# Editing a nanobody against Stage V sporulation protein S

A glutamate sits almost at the N-terminus of Stage V sporulation protein S, and in the starting complex an arginine, a lysine and a tyrosine of the nanobody all converge on it. Beside it, this Terrabacteria group protein presents a strand and a helix. All structures and outcomes here come from computational prediction, and none has been measured in an experiment.

Target sequence: METLRVSGKSRPNAVAGAIAALIRTEGQLEVQAIGPAAVNQAVKALAIARSYLEGDHLDLTAQPAFVKLDLESEERTALKFVVLAHTPVR

Starting nanobody (VHH): EVQLLESGGGEVQPGGSLRLSCAASGFTFSDVRMSWYRQAPGKQREWVSTIKKDGSTKYAESVKGRFTISRDNAKNTLYLQMSSLRAEDTAVYYCATLLKVRPSEPGPYKMYWGQGTLVTVKP

Modelled complex:
Amino acid sequence: METLRVSGKSRPNAVAGAIAALIRTEGQLEVQAIGPAAVNQAVKALAIARSYLEGDHLDLTAQPAFVKLDLESEERTALKFVVLAHTPVR
Amino acid sequence: EVQLLESGGGEVQPGGSLRLSCAASGFTFSDVRMSWYRQAPGKQREWVSTIKKDGSTKYAESVKGRFTISRDNAKNTLYLQMSSLRAEDTAVYYCATLLKVRPSEPGPYKMYWGQGTLVTVKP
Repeated sequence: METLRVSGKSRPNAVAGAIAALIRTEGQLEVQAIGPAAVNQAVKALAIARSYLEGDHLDLTAQPAFVKLDLESEERTALKFVVLAHTPVR
Repeated sequence: EVQLLESGGGEVQPGGSLRLSCAASGFTFSDVRMSWYRQAPGKQREWVSTIKKDGSTKYAESVKGRFTISRDNAKNTLYLQMSSLRAEDTAVYYCATLLKVRPSEPGPYKMYWGQGTLVTVKP
């Protein structure tokens, strides 16, 4: 599964483009976000990605979970989103 | 340095055909997915088609049956064969690839773009 890490400085439109590209080709990905600013950008990007996928009869779901990451000799608790493609009902 | 250079754009009549090429360098072309995007004047850039490293293809609904994406890994070249062109296909067409910034690590990803080639379908 492809893993995409988002920061608080990430541009939601750019992240959304990457999410949409990976959903179109792989059908799934994991998005990681450390801290509240990164989580905000990740959620915005997920919402924007849905609009990019709309014309292709694709949508996505995202399941949040906690994850522990080893960053520069310190373990940090972060959020991940397991993102899956699906065919929209309507 | 990642470089993508599109060519083959031009003016065409409705119903006509055109073949776009994209020369790629600065990465292992055969290991990555390659895509075409387009941007019409005053509109947001939209996805057109993607070809994966195994040759499997995906198309936007608006171009299915009219456009064919292909790749030549020996020449590091991506192609888009466009047929049955319509006025709404008028746009700048961009070659793109999504790469990890550091290939052995989780994200971030970066989308790399060419400079674009203009396709004009005359009304």

Residues are numbered sequentially along each chain, without an antibody numbering scheme. The nanobody's CDR3 meets that glutamate, target Glu2, along with Thr3 and Leu4 on the strand and Ala18 and Leu22 on the helix. CDR1 and CDR2 lie near target Thr25 and Glu26, while the framework reaches target Arg24, Asp56 and His57. Each mutant is compared with the template, the best design so far, and every edit is in the nanobody.

## 1. Met111→Leu

Met111→Leu scores below the template, which remains the starting design. This CDR3 methionine only grazes Gly17 and Ala21 on the target helix. Leucine is shorter and branched, so it may reach that surface less well, but the mutant has no reliable pose in which to check this.

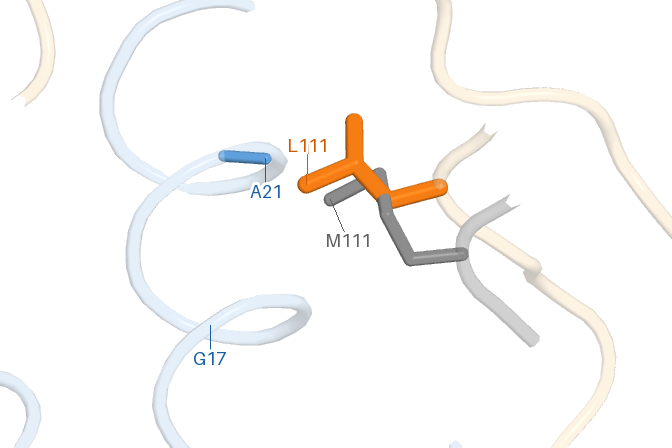
Met111→Leu near target Gly17 and Ala21, with the old side chain in gray, the new one in orange and target residues in blue. The close-ups each come from a single predicted structure, whose polar contacts are dashed; the description keeps to bonds found in a majority of the models.

## 2. Ser104→Asp

With Ser104→Asp, the nanobody scores below the template. The CDR3 serine makes no lasting contact with the target, and the mutant cannot be placed with confidence. The contacts do not explain this result.

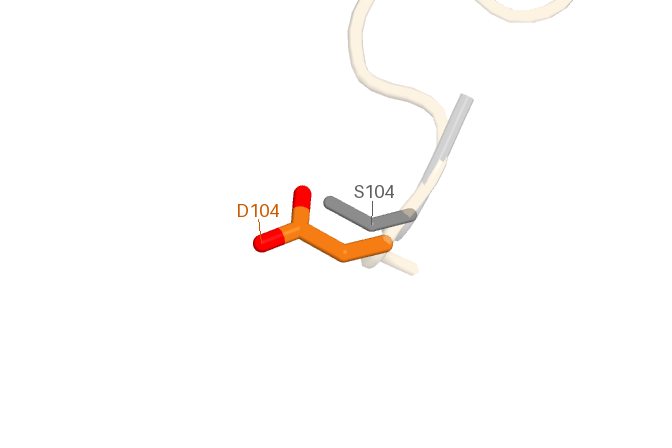
Ser104→Asp, with no target residue near enough to draw.

## 3. Pro106→Glu

The Pro106→Glu mutant scores below the template and is set aside. Pro106 in CDR3 rests against Thr3 of the target strand, whereas the glutamate's position is uncertain. Proline restricts the backbone, so replacing it may loosen the loop as well as disturb that contact.

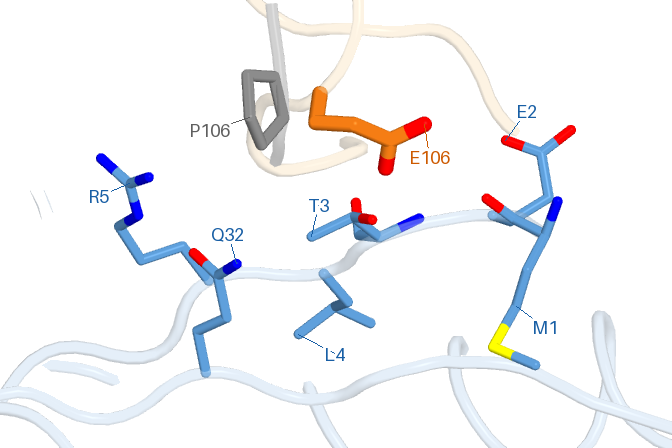
Pro106→Glu overlaid on the template's pose, near target Glu2, Thr3, Leu4 and Arg5.

## 4. Leu98→Ile

Leu98→Ile scores below the template. Near the start of CDR3, Leu98 sits against Ala18 and Leu22, a nonpolar patch on the target helix. Isoleucine is similarly hydrophobic but branches closer to the backbone, which suggests that shape matters here. No dependable pose shows how it would sit.

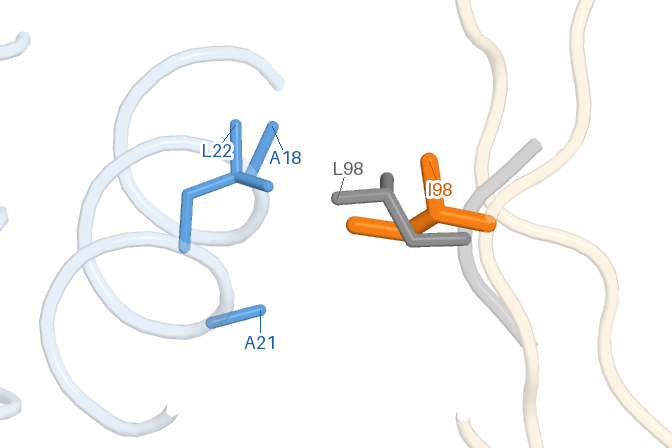
Leu98→Ile overlaid on the template's pose, facing target Ala18, Ala21 and Leu22.

## 5. Tyr109→Arg

The edit Tyr109→Arg gives a mutant that scores below the template. This CDR3 tyrosine hydrogen-bonds to target Glu2 and lies against target Leu4 and Leu22, bridging strand and helix. Arginine could in principle pair with the glutamate, but no clear binding mode emerges. Its charge is probably a poor match for the leucines.

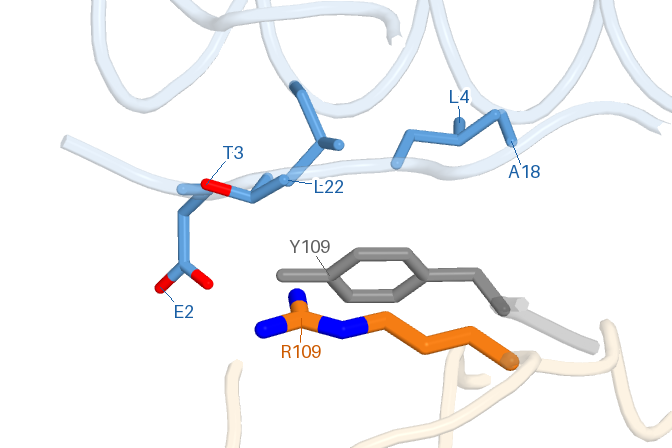
Tyr109→Arg overlaid on the template's pose, among target Glu2, Leu4 and Leu22.

## 6. Tyr109→Asn

Tyr109→Asn also scores below the template. Asparagine can form hydrogen bonds, but it is likely too short to reach target Glu2 and too polar to replace the ring against target Leu4 and Leu22. The mutant's own contacts are unresolved.

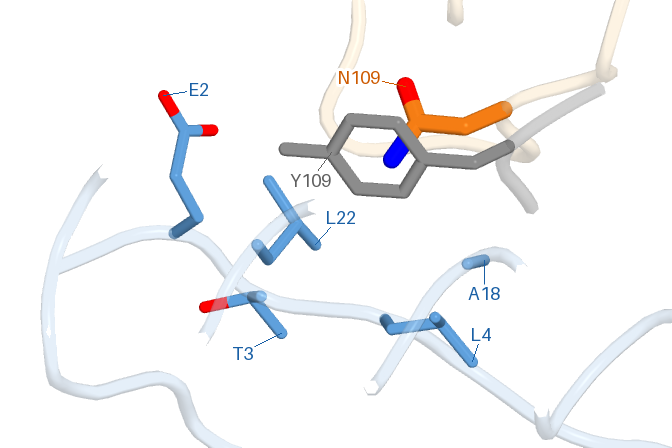
Tyr109→Asn overlaid on the template's pose, with target Glu2, Leu4 and Leu22.

## 7. Pro106→Asn

Carrying Pro106→Asn, the nanobody scores below the template. The arrangement with proline against target Thr3 again gives way to an uncertain pose. Since a neutral replacement falls short as the acidic one does, loss of the proline ring is a likelier cause than charge alone.

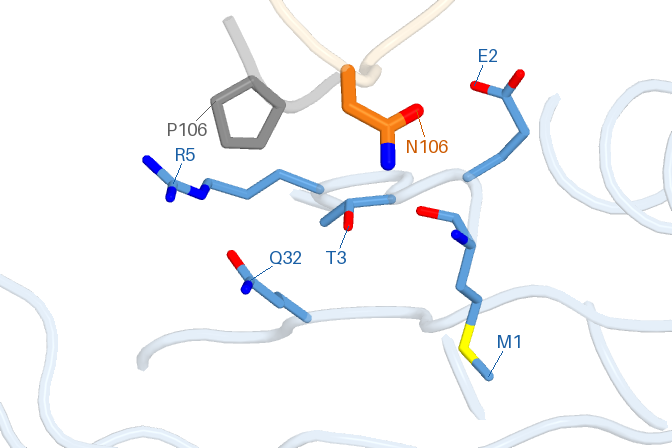
Pro106→Asn overlaid on the template's pose, near target Glu2, Thr3 and Arg5.

## 8. Tyr109→Ile

The Tyr109→Ile mutant scores below the template, still the starting design. Isoleucine could suit target Leu4 and Leu22, but its side chain cannot hydrogen-bond to target Glu2, and the complex is poorly defined. Taken together, the replacements at this position suggest that tyrosine's reach, ring and hydroxyl work in combination.

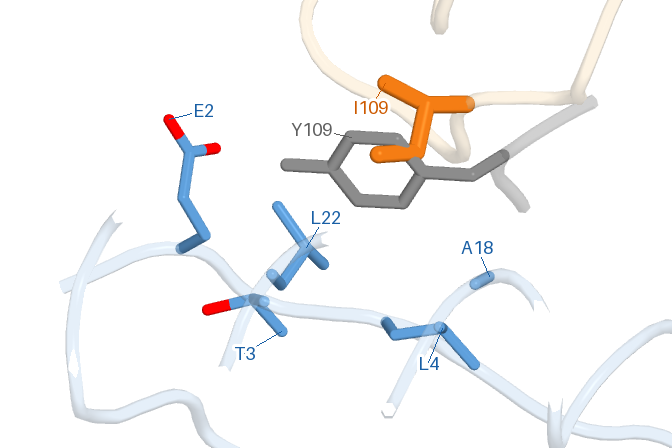
Tyr109→Ile overlaid on the template's pose, beside target Glu2, Leu4 and Leu22.

## 9. Arg33→Asn

Arg33→Asn scores above the template and is carried forward. In CDR1, arginine forms salt bridges with target Glu2 and Glu26. Asparagine gives these up and settles against Thr25 on the target helix, while nanobody Lys58 gains contact with target Arg24.

The lost bridges may be dispensable because nanobody Lys100 and Lys52 already pair with the same glutamates in the starting design. A compact, neutral residue may also let the neighbouring CDR2 sit better against the helix.

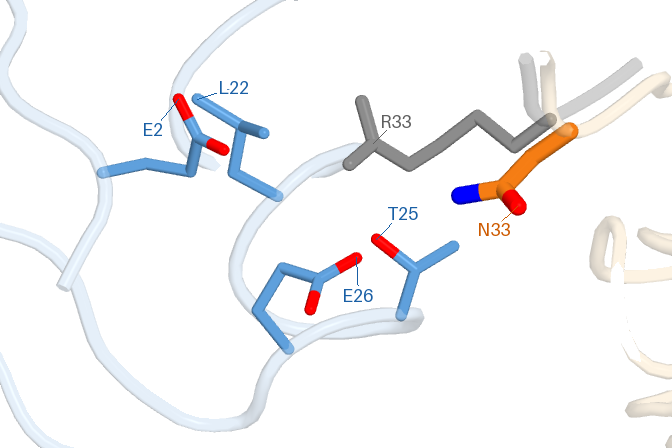
Arg33→Asn with target Glu2, Leu22, Thr25 and Glu26.

## 10. Tyr109→Asn

Repeated with Asn33 in place, Tyr109→Asn scores far below the template. The tyrosine it replaces still bonds to target Glu2 and covers target Leu4 and Leu22, and without it the nanobody again has no trustworthy placement. The preference for tyrosine thus holds in both backgrounds.

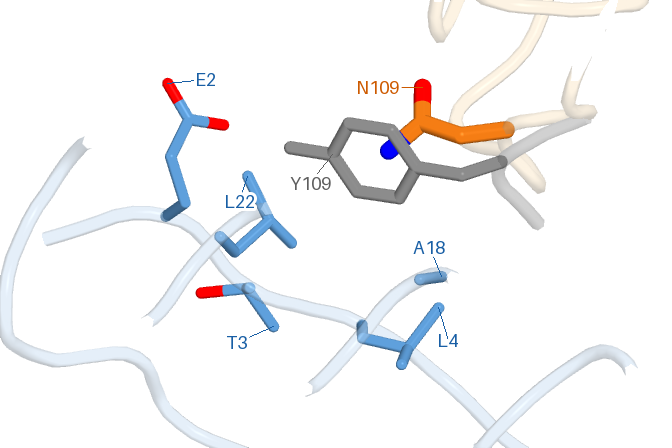
Tyr109→Asn overlaid on the template's pose, near target Glu2, Leu4, Ala18 and Leu22.

## 11. Met111→Phe

The Met111→Phe mutant scores above the template and replaces it. Where methionine only skims target Gly17 and Ala21, phenylalanine lies against Gly17. Nanobody Pro106 also picks up a contact with target Arg5. Glycine leaves an open spot on a helix surface, and a broad, flat ring plausibly covers it better than methionine or leucine can.

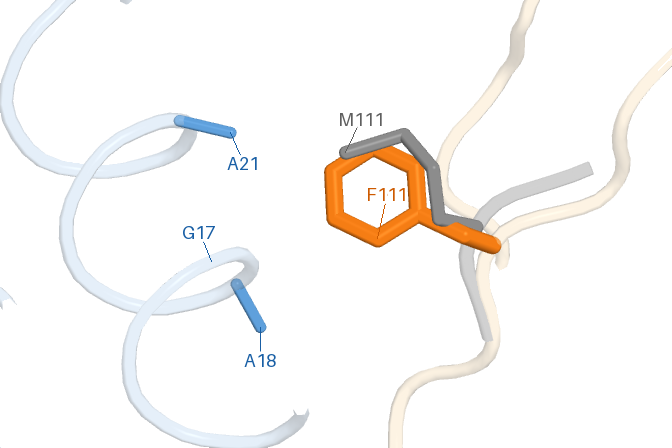
Met111→Phe beside target Gly17, Ala18 and Ala21.

## 12. Pro108→Asn

Pro108→Asn scores above the template and joins Asn33 and Phe111 as a retained edit. This CDR3 proline makes only glancing contact with target Arg5. Asparagine hydrogen-bonds to the backbone of target Thr3 and Arg5 and leans on Leu4 between them, although nanobody Pro106 loses its contact with Arg5.

An exposed strand edge offers unpaired backbone groups, and an amide can both donate and accept hydrogen bonds. That match probably outweighs the lost packing.

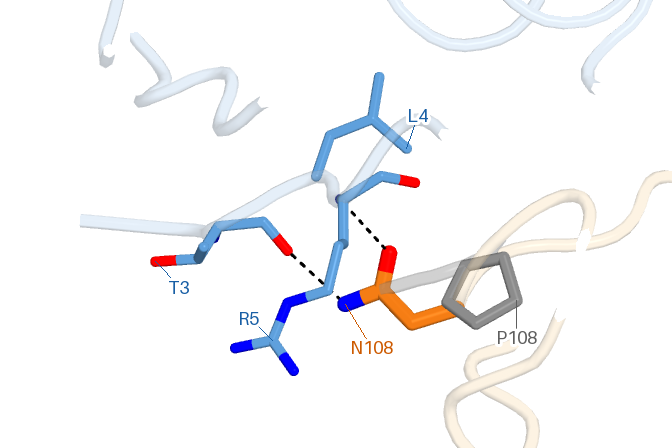
Pro108→Asn alongside target Thr3, Leu4 and Arg5.

## 13. Asn33→Ala

With Asn33→Ala the design scores below the template, so asparagine stays. By now Asn33 only brushes target Thr25 and Glu26, and alanine keeps just a faint contact with Thr25. Nanobody Lys58 gains a hydrogen bond to the backbone of target Arg24, while the backbone of nanobody Glu61 loses its bond to target Asp56. These mixed changes suggest a small shift in seating but leave the cause unclear.

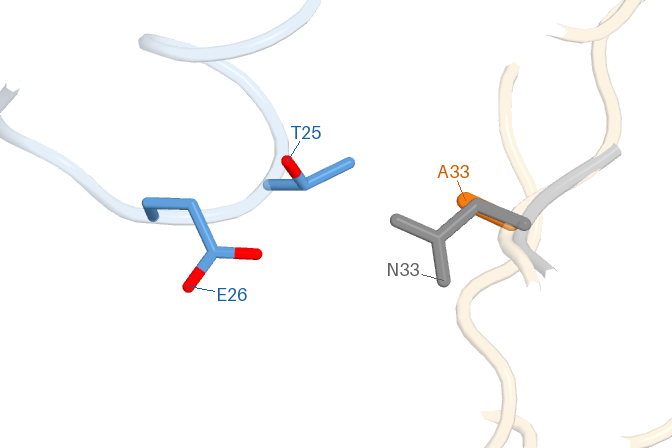
Asn33→Ala near target Thr25 and Glu26.

## 14. Pro103→Trp

Pro103→Trp scores about level with the template and is not kept. The CDR3 proline scarcely reaches target Arg5, whereas tryptophan rests against it, and nanobody Glu61 adds packing with target Asp56. Aromatic rings often pair well with arginine, but here the extra contact brings no clear predicted benefit.

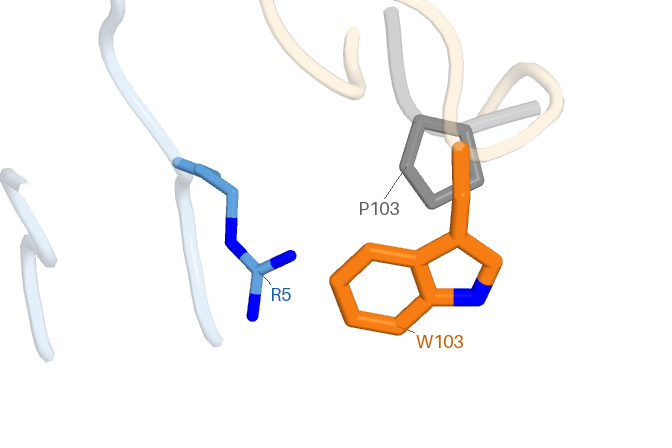
Pro103→Trp next to target Arg5.

## 15. Asn108→Val

The Asn108→Val mutant scores far below the template. Valine's side chain cannot make asparagine's hydrogen bonds to the backbone of target Thr3 and Arg5. The nanobody adopts a different pose, with valine against target Val15 instead of Leu4. This suggests that the bonds to the strand help set the orientation of the whole binder.

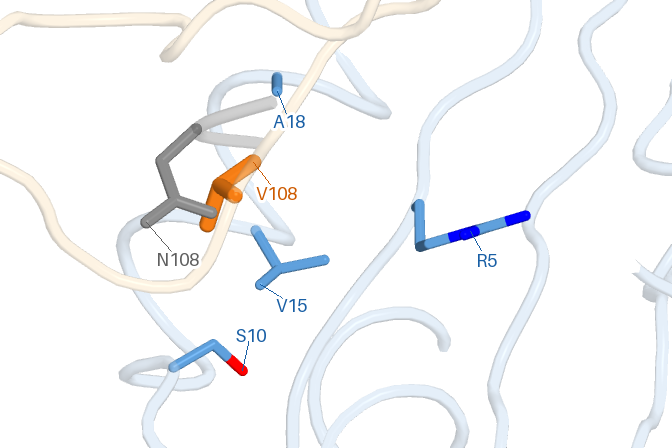
Asn108→Val with the template overlaid on the mutant's pose, near target Arg5, Ser10, Val15 and Ala18.

## 16. Gly107→Leu

Gly107→Leu scores much the same as the template, which is unchanged. The CDR3 glycine lightly touches target Arg5, while leucine reaches target Leu4, Val6 and Val15. The backbone of nanobody Pro106 gains a hydrogen bond to target Ser7, but nanobody Phe111 loses the contact it now has with target Ala18. Gains around the strand may be offset by a poorer fit on the helix.

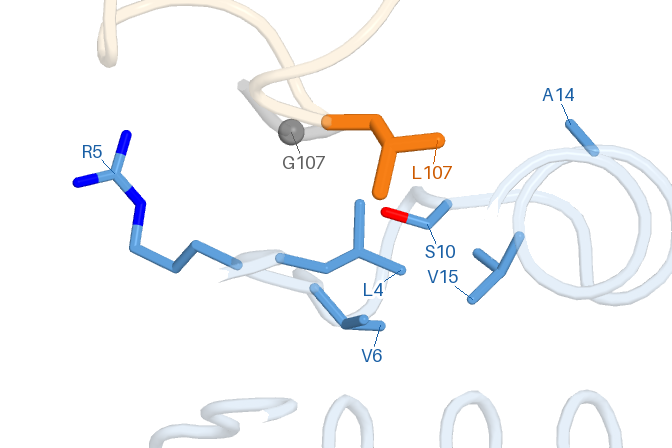
Gly107→Leu among target Leu4, Arg5, Val6 and Val15.

## 17. Asn108→Gly

After Asn108→Gly, the nanobody scores far below the template. Glycine removes the side chain that bonds to the backbone of target Thr3 and Arg5 and touches Leu4, and no convincing pose remains. Added flexibility may contribute, but the feature missing from proline, valine and glycine alike is the side-chain amide.

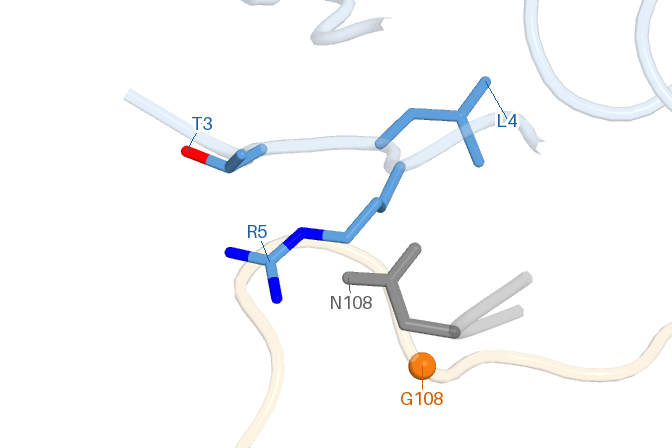
Asn108→Gly overlaid on the template's pose, along target Thr3, Leu4 and Arg5.

## 18. Phe111→Leu

Phe111→Leu scores below the template, so phenylalanine is retained. The ring spans target Gly17 and Ala18, whereas leucine meets only Gly17. The backbone hydrogen bond from nanobody Glu61 to target Asp56 also disappears. Leucine trails both methionine and phenylalanine here, which points to reach and shape mattering beyond hydrophobicity.

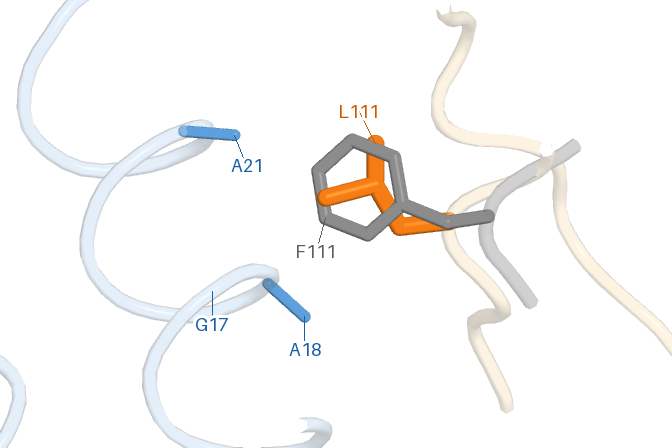
Phe111→Leu facing target Gly17, Ala18 and Ala21.

## The best design

The best design overall is mutant 12, which carries Arg33→Asn, Pro108→Asn and Met111→Phe. It scores far above the starting nanobody, and its interface is predicted with moderate confidence.

Final sequence: EVQLLESGGGEVQPGGSLRLSCAASGFTFSDVNMSWYRQAPGKQREWVSTIKKDGSTKYAESVKGRFTISRDNAKNTLYLQMSSLRAEDTAVYYCATLLKVRPSEPGNYKFYWGQGTLVTVKP

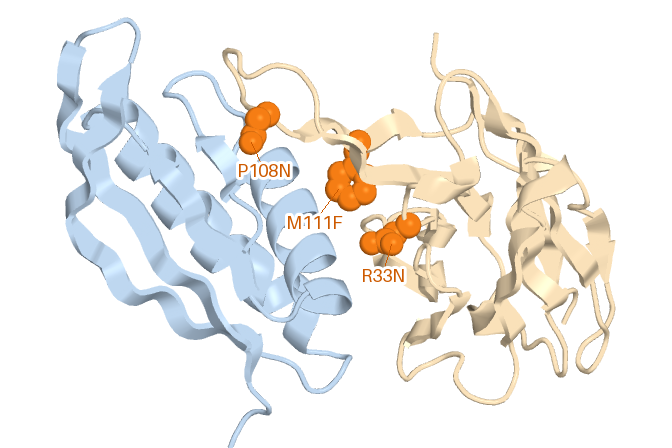
The whole final complex, with the target in pale blue, the nanobody in pale orange and the side chains that differ from the start as orange spheres.

## What this target wants from a binder

The predictions favor a CDR3 that engages the target's strand and helix together. At nanobody position 108 they favor asparagine, whose amide bonds to the backbone of target Thr3 and Arg5. At 109 they favor tyrosine, which bonds to target Glu2 while covering Leu4 and Leu22. On the helix, the preferred partners are an aromatic ring at 111, over target Gly17 and Ala18, and leucine at 98, against target Ala18 and Leu22. Proline is preferred at 106 and serine at 104, and at 33 a compact amide fares better than arginine or alanine.

Other modelled contacts surround this core, though no edit tests them directly. Nanobody Lys100 and Glu105 form salt bridges with target Glu2 and Lys9, respectively. Nanobody Lys52 and Lys58 meet target Thr25 and Arg24, and framework residues Trp47 and Glu61 cover the patch formed by target Arg24, Asp56 and His57.

The predictions argue most strongly against giving up Asn108 or Tyr109. They also disfavor isoleucine at 98, leucine at 111, aspartate at 104, and glutamate or asparagine at 106. Extra bulk at 103 or 107 adds contact without a clear gain, so the computed preference is for side chains that match the shape and hydrogen-bonding groups of the surface they face.